Engineer: The target is a PUA domain-containing protein from Thermoplasmata, possibly just one domain of it, and the binder is an antibody Fv.

Target sequence: MFKKLKEDDLICRFVIDGNDNKIGESIALDGDILIVKSKNKFLGIPLKHVEDVGKALKVKGLINYDKAEEMGKEWYRRNGGLQVGDSG

Starting design: VH: QVQLVQSGAEVKKPGASVKVSCKASGYTFTDYFMNWVRQAPRQGLEWMGMISPFVGNTRYAQKFKDRVTMTRDTSTSTVYMELSSLRSEDTAVYYCARGTDIHDPREGLDYWGQGTLVTVSS VL: DIVMTQTPLSLSVTPGQPASISCRSSESLEDPDGETYLYWYLHKPGQPPQLLIYLVSNRASGVPDRFSGSGSGTDFTLKISRVEAEDVGVYYCMQQFDHPLTFGGGTKVEIK

Structure prediction before any mutation:
């Protein structure tokens, strides 16, 4: 049964590819783009390619990783990821 | 030193709302999810939801989804949890707890606020 | 929701003796990469909860090495090799495999 995506159900989800391999974990939603933390990278994945399969979000079709990474880096920079802040 | 400092205890009547604040310091506020967990008398710990201070996305436990609103103010490094339509069973200590950062999203709730007692009585 | 079941409900321990706490989850907490999302917390009287163990067996910063965690799948154990007076409190397991995050019912540890 196809489940309609809801914004408040899309963060902190495991994200898998078409072969059920883990891509990463969703951490944010930027308009129509799901932001996925994948190891040392942020990936931007258009929501039109994303399906909720219960315990995970599945990305349909082939993933253009170069483009996804470019969008993730742009998102991080745009949202103040390079700003100076306190850290311990 | 990471610190989470919460607003003080509150006494409310049934049907009212409460808004608890949690001010963060000692780390990059926008890099970490903030969670809210409560403990009612003689009960265990109950997760209520979380907010990403970076972009403001939220996720709520289904039990609270219609009554809870979490917000943040990045200029003051403060998160707020508002619970409406209070009942006597909402009497509890409410904790904010820092989740893992956006770079490592599932390493637990590592720093906790001191807790805020909310008492709901007629 | 994933149900977390702890045993025993309470322990009364002579100082210096070991203690062992069990936690069982209603479903596997393991992701496709084999990572397991099981955590232990100590809630001491008058203090907020404190993270002790993350991802089954890793001690959080500042946690003494007398605390150790183990387990896999659905069955997990927290061990205290020598209980000290400062270890008194309620111990909780917690899962972060699926939302909502859920805690076990707690195990109260007391000194005889």
């Amino acid at each position: 049964m196809f489940k309609k995506l809801k914004e408040d159900d899309l963060i902190c989800r495991f994200v898998i590819d078409g072969n059920d391999n883990k891509i990463g974990e969703s951490i944010a939603l930027d308009g129509d783009i799901l932001i996925v933390k994948s190891k040392n990278k942020f990936l931007g994945i258009p929501l039109k390619h994303v399906e909720d399969v219960g315990k995970a979000l599945k990305v349909k079709g082939l993933i253009n990783y170069d483009k996804a990474e470019e969008m993730g880096k742009e998102w991080y920079r745009r949202n103040g990821g390079l700003q100076v802040g306190d850290s311990g | 030193q990471v610190q989470l400092v919460q607003s003080g205890a509150e006494v409310k009547k049934p049907g009212a709302s409460v808004k608890v604040s949690c001010k963060a310091s000692g780390y990059t506020f926008t890099d970490y999810f903030m969670n809210w967990v409560r403990q009612a008398p003689r009960q265990g710990l109950e997760w209520m939801g979380m907010i990403s201070p970076f972009v403001g996305n939220t996720r709520y436990a289904q039990k609270f989804k219609d009554r809870v609103t979490m917000t943040r103010d990045t200029s003051t490094s403060t998160v707020y949890m508002e619970l409406s339509s209070l009942r006597s069973e909402d009497t509890a200590v409410y904790y904010c707890a820092r989740g893992t950062d956006i770079h490592d999203p599932r390493e637990g709730l590592d720093y906790w606020g001191q807790g805020t007692l909310v008492t709901v009585s007629s | 929701d994933i149900v977390m079941t702890q045993t025993p409900l309470s322990l009364s321990v002579t100082p210096g003796q070991p203690a062992s706490i069990s936690c069982r989850s209603s479903e596997s907490l393991e992701d496709p990469d084999g990572e397991t999302y099981l955590y232990w917390y100590l809630h001491k009287p008058g203090q907020p909860p404190q993270l002790l163990i993350y991802l089954v067996s890793n001690r959080a910063s500042g946690v003494p090495d007398r605390f150790s965690g183990s387990g896999s799948g659905t069955d997990f154990t927290l061990k205290i090799s020598r209980v000290e007076a400062e270890d008194v409190g309620v111990y909780y397991c917690m899962q972060q495999f699926d939302h909502p995050l859920t805690f076990g019912g707690g195990t109260k540890v007391e000194i005889k």

What does the site look like?

Analyst: It spans target strands carrying C12, F14, E25, I27, L29, K37 and F42, a helical patch with W75, Y76 and N79, and loop residues including D8, D9, I11, K22 and K55. Numbering runs sequentially along each chain, without an antibody scheme. All structures and binding effects here are model predictions, so experiments might show something different.

Engineer: With the starting design as the reference, what does heavy-chain N57->Q do?

Analyst: It is predicted to boost binding greatly. In CDR-H2, the asparagine rests against target I11 and hydrogen bonds to the backbone of target L29. Glutamine keeps that bond and shifts its packing to L29 itself, so the extra methylene may let the amide sit more comfortably. The gain comes even though light-chain D98 loses its salt bridge to target K55. This variant becomes the reference.

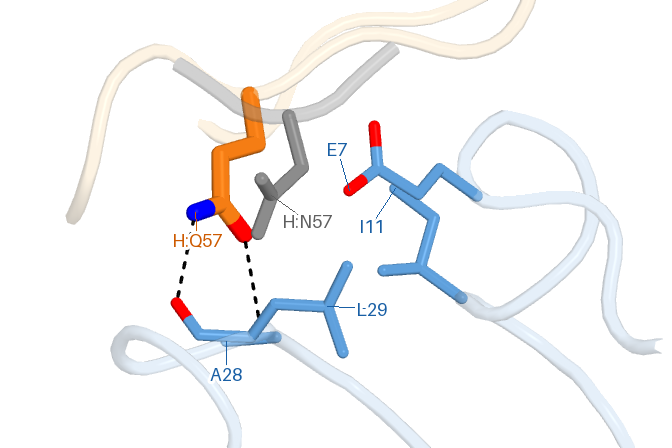
Heavy-chain N57->Q is shown near target I11, A28 and L29, with the old side chain gray, the new one orange and target residues blue. Each close-up shows one of several predicted models, with close polar atoms joined by dashes; the text counts only contacts that most of the models share.

Engineer: How about heavy-chain D104->S + R106->A?

Analyst: Predicted binding is weaker, and the reference stays. In CDR-H3, R106 forms a salt bridge with target E25, lies against F14 and E25, and hydrogen bonds to the C12 backbone. Alanine does none of this. Heavy-chain D104 only grazes target K37, and serine has no lasting contact. Around target K55, light-chain D98 regains its salt bridge while light-chain F97 loses its packing. The missing arginine is the likelier cause, though the paired swaps cannot be separated.

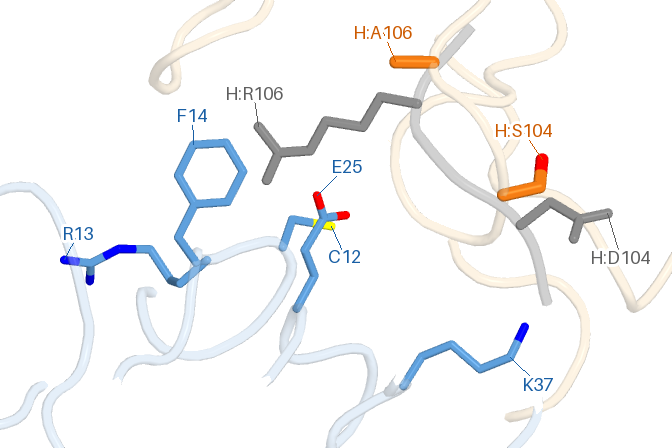
Heavy-chain D104->S + R106->A is shown with target C12, F14, E25 and K37.

Engineer: And heavy-chain R106->P on its own?

Analyst: That is predicted to diminish binding severely, so it is dropped. The variant has no reliable modelled placement on the target, leaving no new contacts to read. Proline lacks the charge and reach that arginine uses at target E25, F14 and C12, and its ring may also distort the loop.

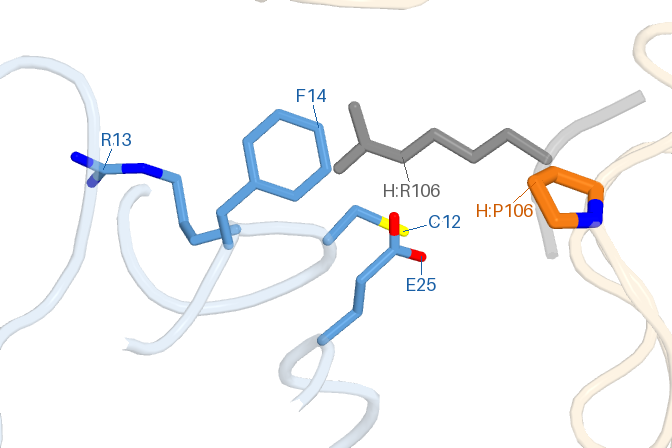
Heavy-chain R106->P is shown with target C12, R13, F14 and E25.

Engineer: What happens with heavy-chain F33->Y?

Analyst: The swap weakens predicted binding and is not kept. This CDR-H1 phenylalanine sits against target C12 and I27, whereas tyrosine retains only C12. The added hydroxyl plausibly fits poorly on this nonpolar patch and shifts the ring.

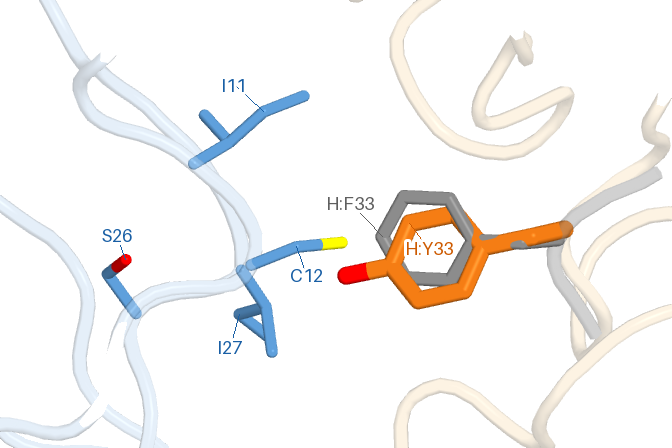
Heavy-chain F33->Y appears beside target I11, C12, S26 and I27.

Engineer: Over in CDR-L3, what about light-chain F97->V?

Analyst: Predicted binding is essentially unchanged, so the reference stands. Phenylalanine touches target F14 and K55. Valine keeps the F14 contact, and light-chain P32 now meets that ring too. A smaller hydrophobic side chain seems sufficient here.

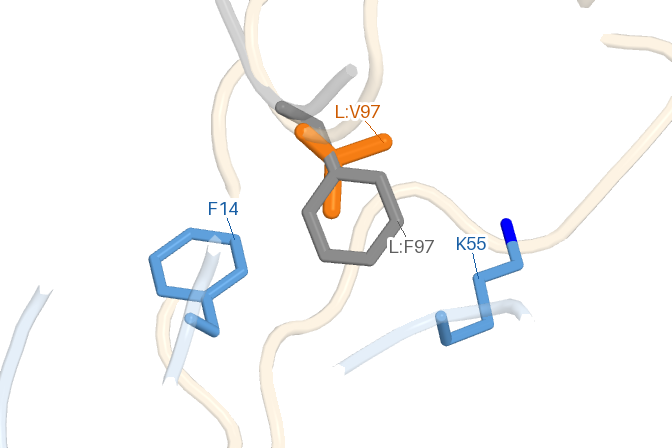
Light-chain F97->V appears beside target F14 and K55.

Engineer: How does heavy-chain V55->T fare?

Analyst: It leaves predicted binding about level and is not carried forward. Valine, in CDR-H2, leans on W75 and N79 of the target helix. Threonine holds on to W75 alone, and heavy-chain H103 stops packing against target K37. Threonine has nearly the same branched shape as valine, which may be why its hydroxyl is tolerated.

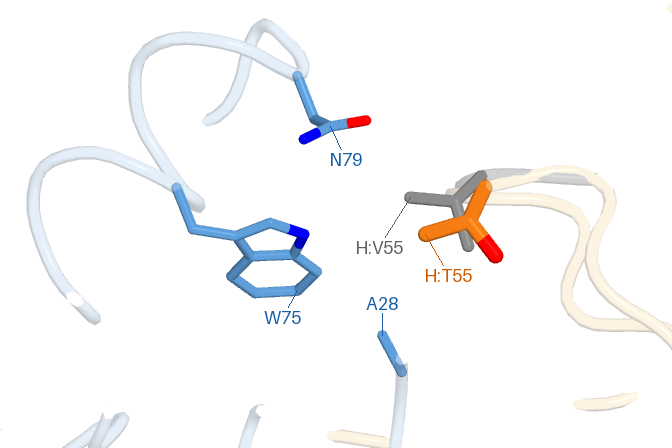
Heavy-chain V55->T is drawn with target A28, W75 and N79.

Engineer: This round combines heavy-chain D104->E + light-chain F97->L. What is the result?

Analyst: There is no appreciable change in predicted binding, and neither swap is kept. Where the aspartate merely brushes target K37, the glutamate makes a backbone hydrogen bond to it. Heavy-chain H103 loses its own backbone bond to that lysine, so this looks like a trade, while heavy-chain I102 gains contact with target F42. The light-chain leucine behaves like the earlier valine, keeping target F14 and letting go of K55.

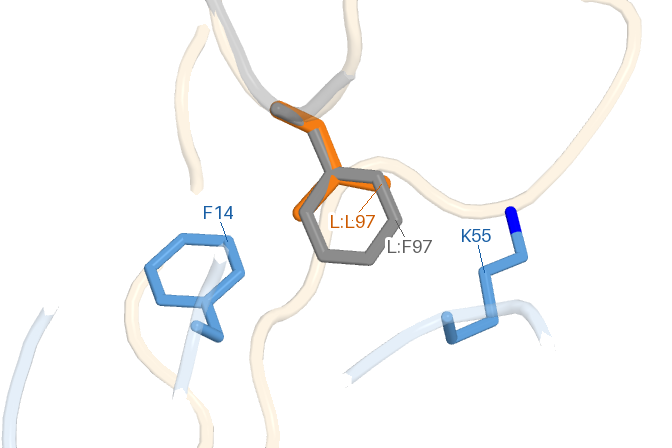
Light-chain F97->L is drawn with target F14 and K55.

Engineer: What does heavy-chain F33->L give?

Analyst: Much weaker predicted binding, so phenylalanine stays. Leucine hardly reaches target C12 and loses I27 altogether. Taken with the tyrosine result, this suggests that the patch needs the reach and flat face of an aromatic ring, without a polar tip. Being hydrophobic is apparently not enough.

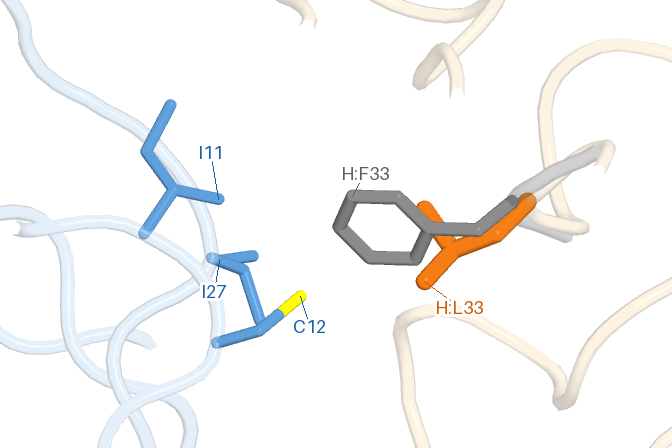
Heavy-chain F33->L is shown near target I11, C12 and I27.

Engineer: And light-chain D33->E?

Analyst: Predicted binding holds steady, as does the reference. Either acid at this CDR-L1 position lies against target K22. The negative charge beside the lysine is preserved, and the added length seems to matter little.

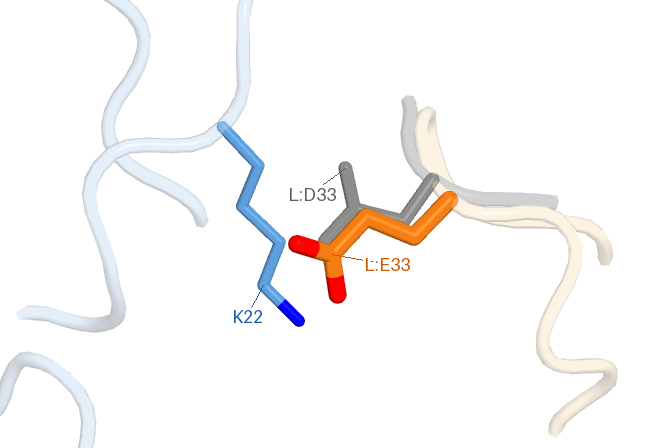
Light-chain D33->E is shown near target K22.

Engineer: What about heavy-chain H103->R?

Analyst: It is predicted to bind about as well as the reference, which stays in place. The CDR-H3 histidine makes a backbone hydrogen bond to target K37 and nestles against K37 and F42. Arginine keeps the backbone bond but exchanges the packing for a hydrogen bond to target Y76. The gain and loss may roughly cancel.

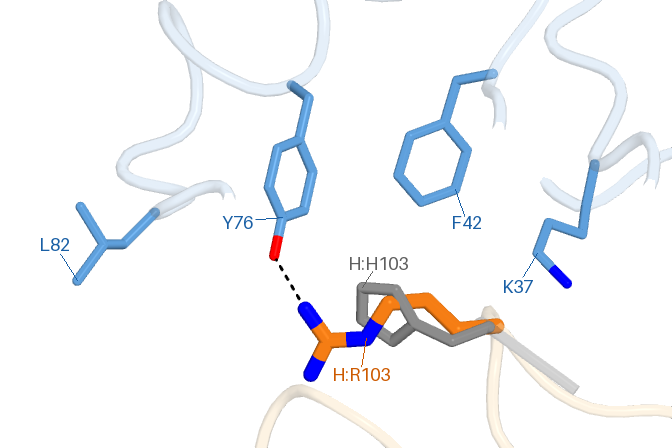
Heavy-chain H103->R appears with target K37, F42 and Y76.

Engineer: How does heavy-chain V55->S turn out?

Analyst: Predicted binding is far weaker, and the swap is discarded. No trustworthy bound arrangement emerges, so any explanation rests on valine's contacts with target W75 and N79. Threonine is tolerated here, which argues against the hydroxyl alone being the problem. More likely, serine lacks the branched bulk that valine and threonine present to the tryptophan.

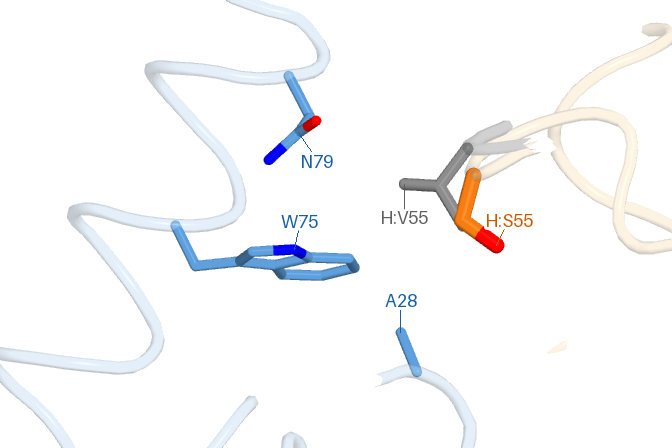
Heavy-chain V55->S is laid onto the reference pose beside target A28, W75 and N79.

Engineer: What does heavy-chain P53->A do?

Analyst: It is predicted to boost binding, and it joins heavy-chain Q57 in the reference. Neither proline nor alanine at this CDR-H2 position has a persistent target contact, so direct contacts do not explain the gain. Elsewhere, heavy-chain R59 picks up packing and a hydrogen bond to the backbone at target D8, while light-chain F97 leaves target K55. Removing the proline may let the loop settle differently.

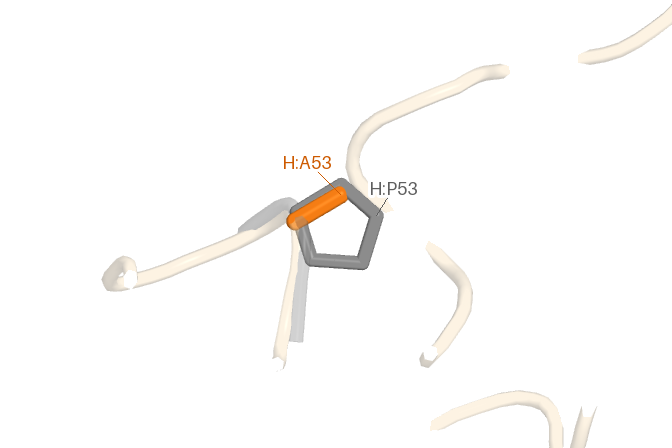
Heavy-chain P53->A is shown with no target residue close enough to draw.

Engineer: In the same loop, what about heavy-chain R59->E?

Analyst: The swap is predicted to diminish binding, so arginine remains. Arginine hydrogen bonds to the backbones of target D8 and I11 and rests on D8, despite lying near the positive R13. Glutamate keeps the I11 bond and packs there, but loses D8 and sits near the negative target D9. Heavy-chain P105 also gains contact with target I27, and light-chain H99 loses target C12. Reversing the charge seems to replace one repulsion with another while giving up the hold on the acidic loop.

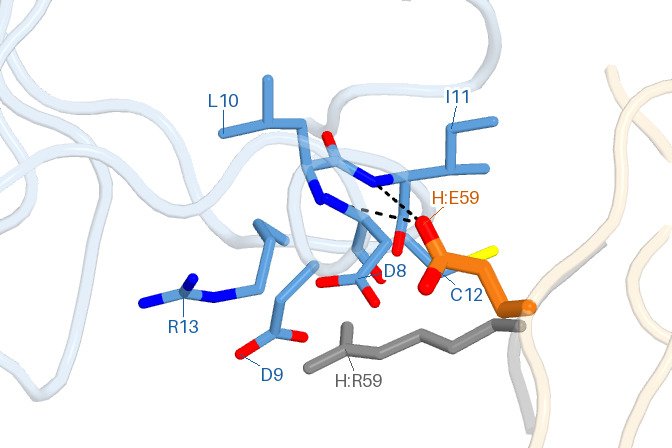
Heavy-chain R59->E is drawn with target D8, D9, I11 and R13.

Engineer: What comes of heavy-chain H103->F + D104->G?

Analyst: Predicted binding is stronger, and both swaps enter the reference. Going into this round, the histidine touches target F42 and Y76 and hydrogen bonds to Y76 and, through the backbone, to K37. Phenylalanine keeps the aromatic packing without those bonds. The aspartate has no stable contact, but its glycine replacement makes a backbone hydrogen bond to target K37, as heavy-chain D101 now does too. Meanwhile, heavy-chain R59 lets go of target D8, and heavy-chain P105 of target E25. Phenylalanine may suit the aromatic patch while glycine frees the backbone to approach the lysine, but neither swap can be credited alone.

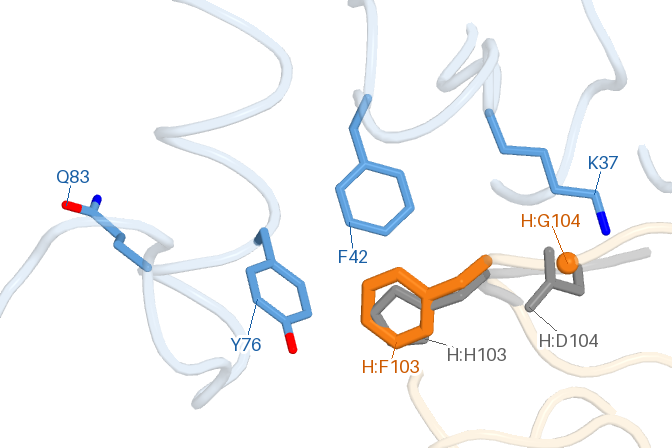
Heavy-chain H103->F + D104->G is drawn with target K37, F42 and Y76.

Engineer: And light-chain Y37->M?

Analyst: Predicted binding is much the same, so tyrosine is retained. In CDR-L1, it lies against target F14 and hydrogen bonds to K22. Methionine keeps the packing but loses the bond, and light-chain P32 gains contact with target F14. Covering that ring may matter more than the hydrogen bond.

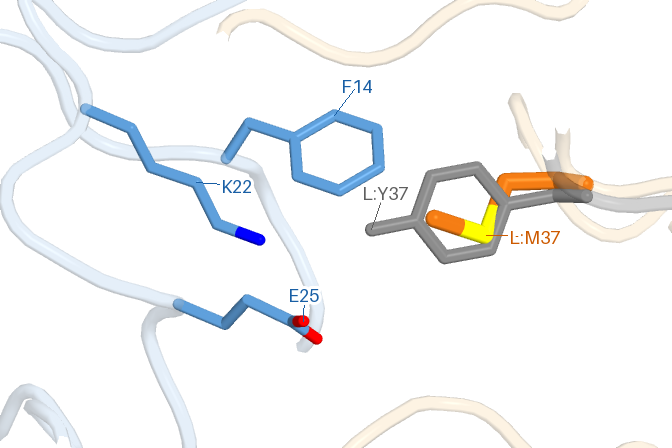
Light-chain Y37->M appears with target F14, K22 and E25.

Engineer: Which design ranks highest overall?

Analyst: The one carrying heavy-chain P53->A + N57->Q + H103->F + D104->G, with the light chain unchanged. Its predicted binding is far stronger than that of the start, and its interface is modelled with confidence.

Final design: VH: QVQLVQSGAEVKKPGASVKVSCKASGYTFTDYFMNWVRQAPRQGLEWMGMISAFVGQTRYAQKFKDRVTMTRDTSTSTVYMELSSLRSEDTAVYYCARGTDIFGPREGLDYWGQGTLVTVSS VL: DIVMTQTPLSLSVTPGQPASISCRSSESLEDPDGETYLYWYLHKPGQPPQLLIYLVSNRASGVPDRFSGSGSGTDFTLKISRVEAEDVGVYYCMQQFDHPLTFGGGTKVEIK

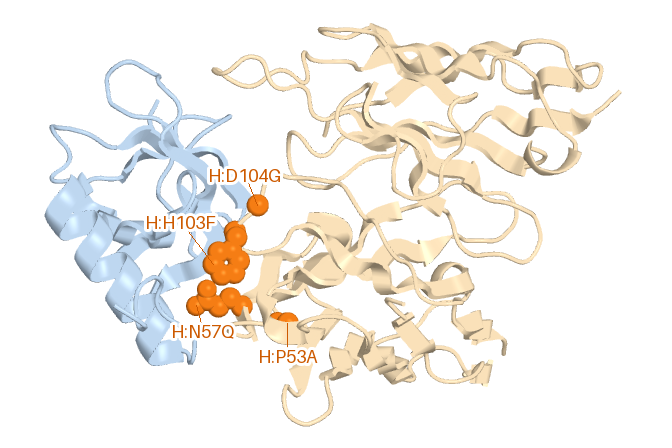
The whole final complex is shown with the target pale blue, the binder pale orange and side chains that differ from the start as orange spheres.

Engineer: So what does this target want from a binder?

Analyst: Along the target strands, the predictions favor heavy-chain F33 as a plain aromatic ring on target C12 and I27, heavy-chain R106 as a long positive side chain at target E25 and F14, and heavy-chain Q57 as an amide reaching the target L29 backbone. They favor a branched side chain at heavy-chain 55 against target W75, alanine over proline at heavy-chain 53, and arginine over glutamate at heavy-chain 59. Heavy-chain F103 and G104 are favored as a pair, facing target F42, Y76 and K37.

Heavy-chain F54 also covers the target helix, and salt bridges link heavy-chain K65 to target D8 and light-chain acids to target K22 and K55, though no swap tests these directly. Light-chain positions 33, 37 and 97 look more forgiving, with the tolerated swaps preserving an acid near target K22 or hydrophobic cover on F14.

On the heavy chain, the predictions argue most strongly against leucine at 33, serine at 55 and proline at 106. They also disfavor tyrosine at 33, glutamate at 59, and serine at 104 paired with alanine at 106.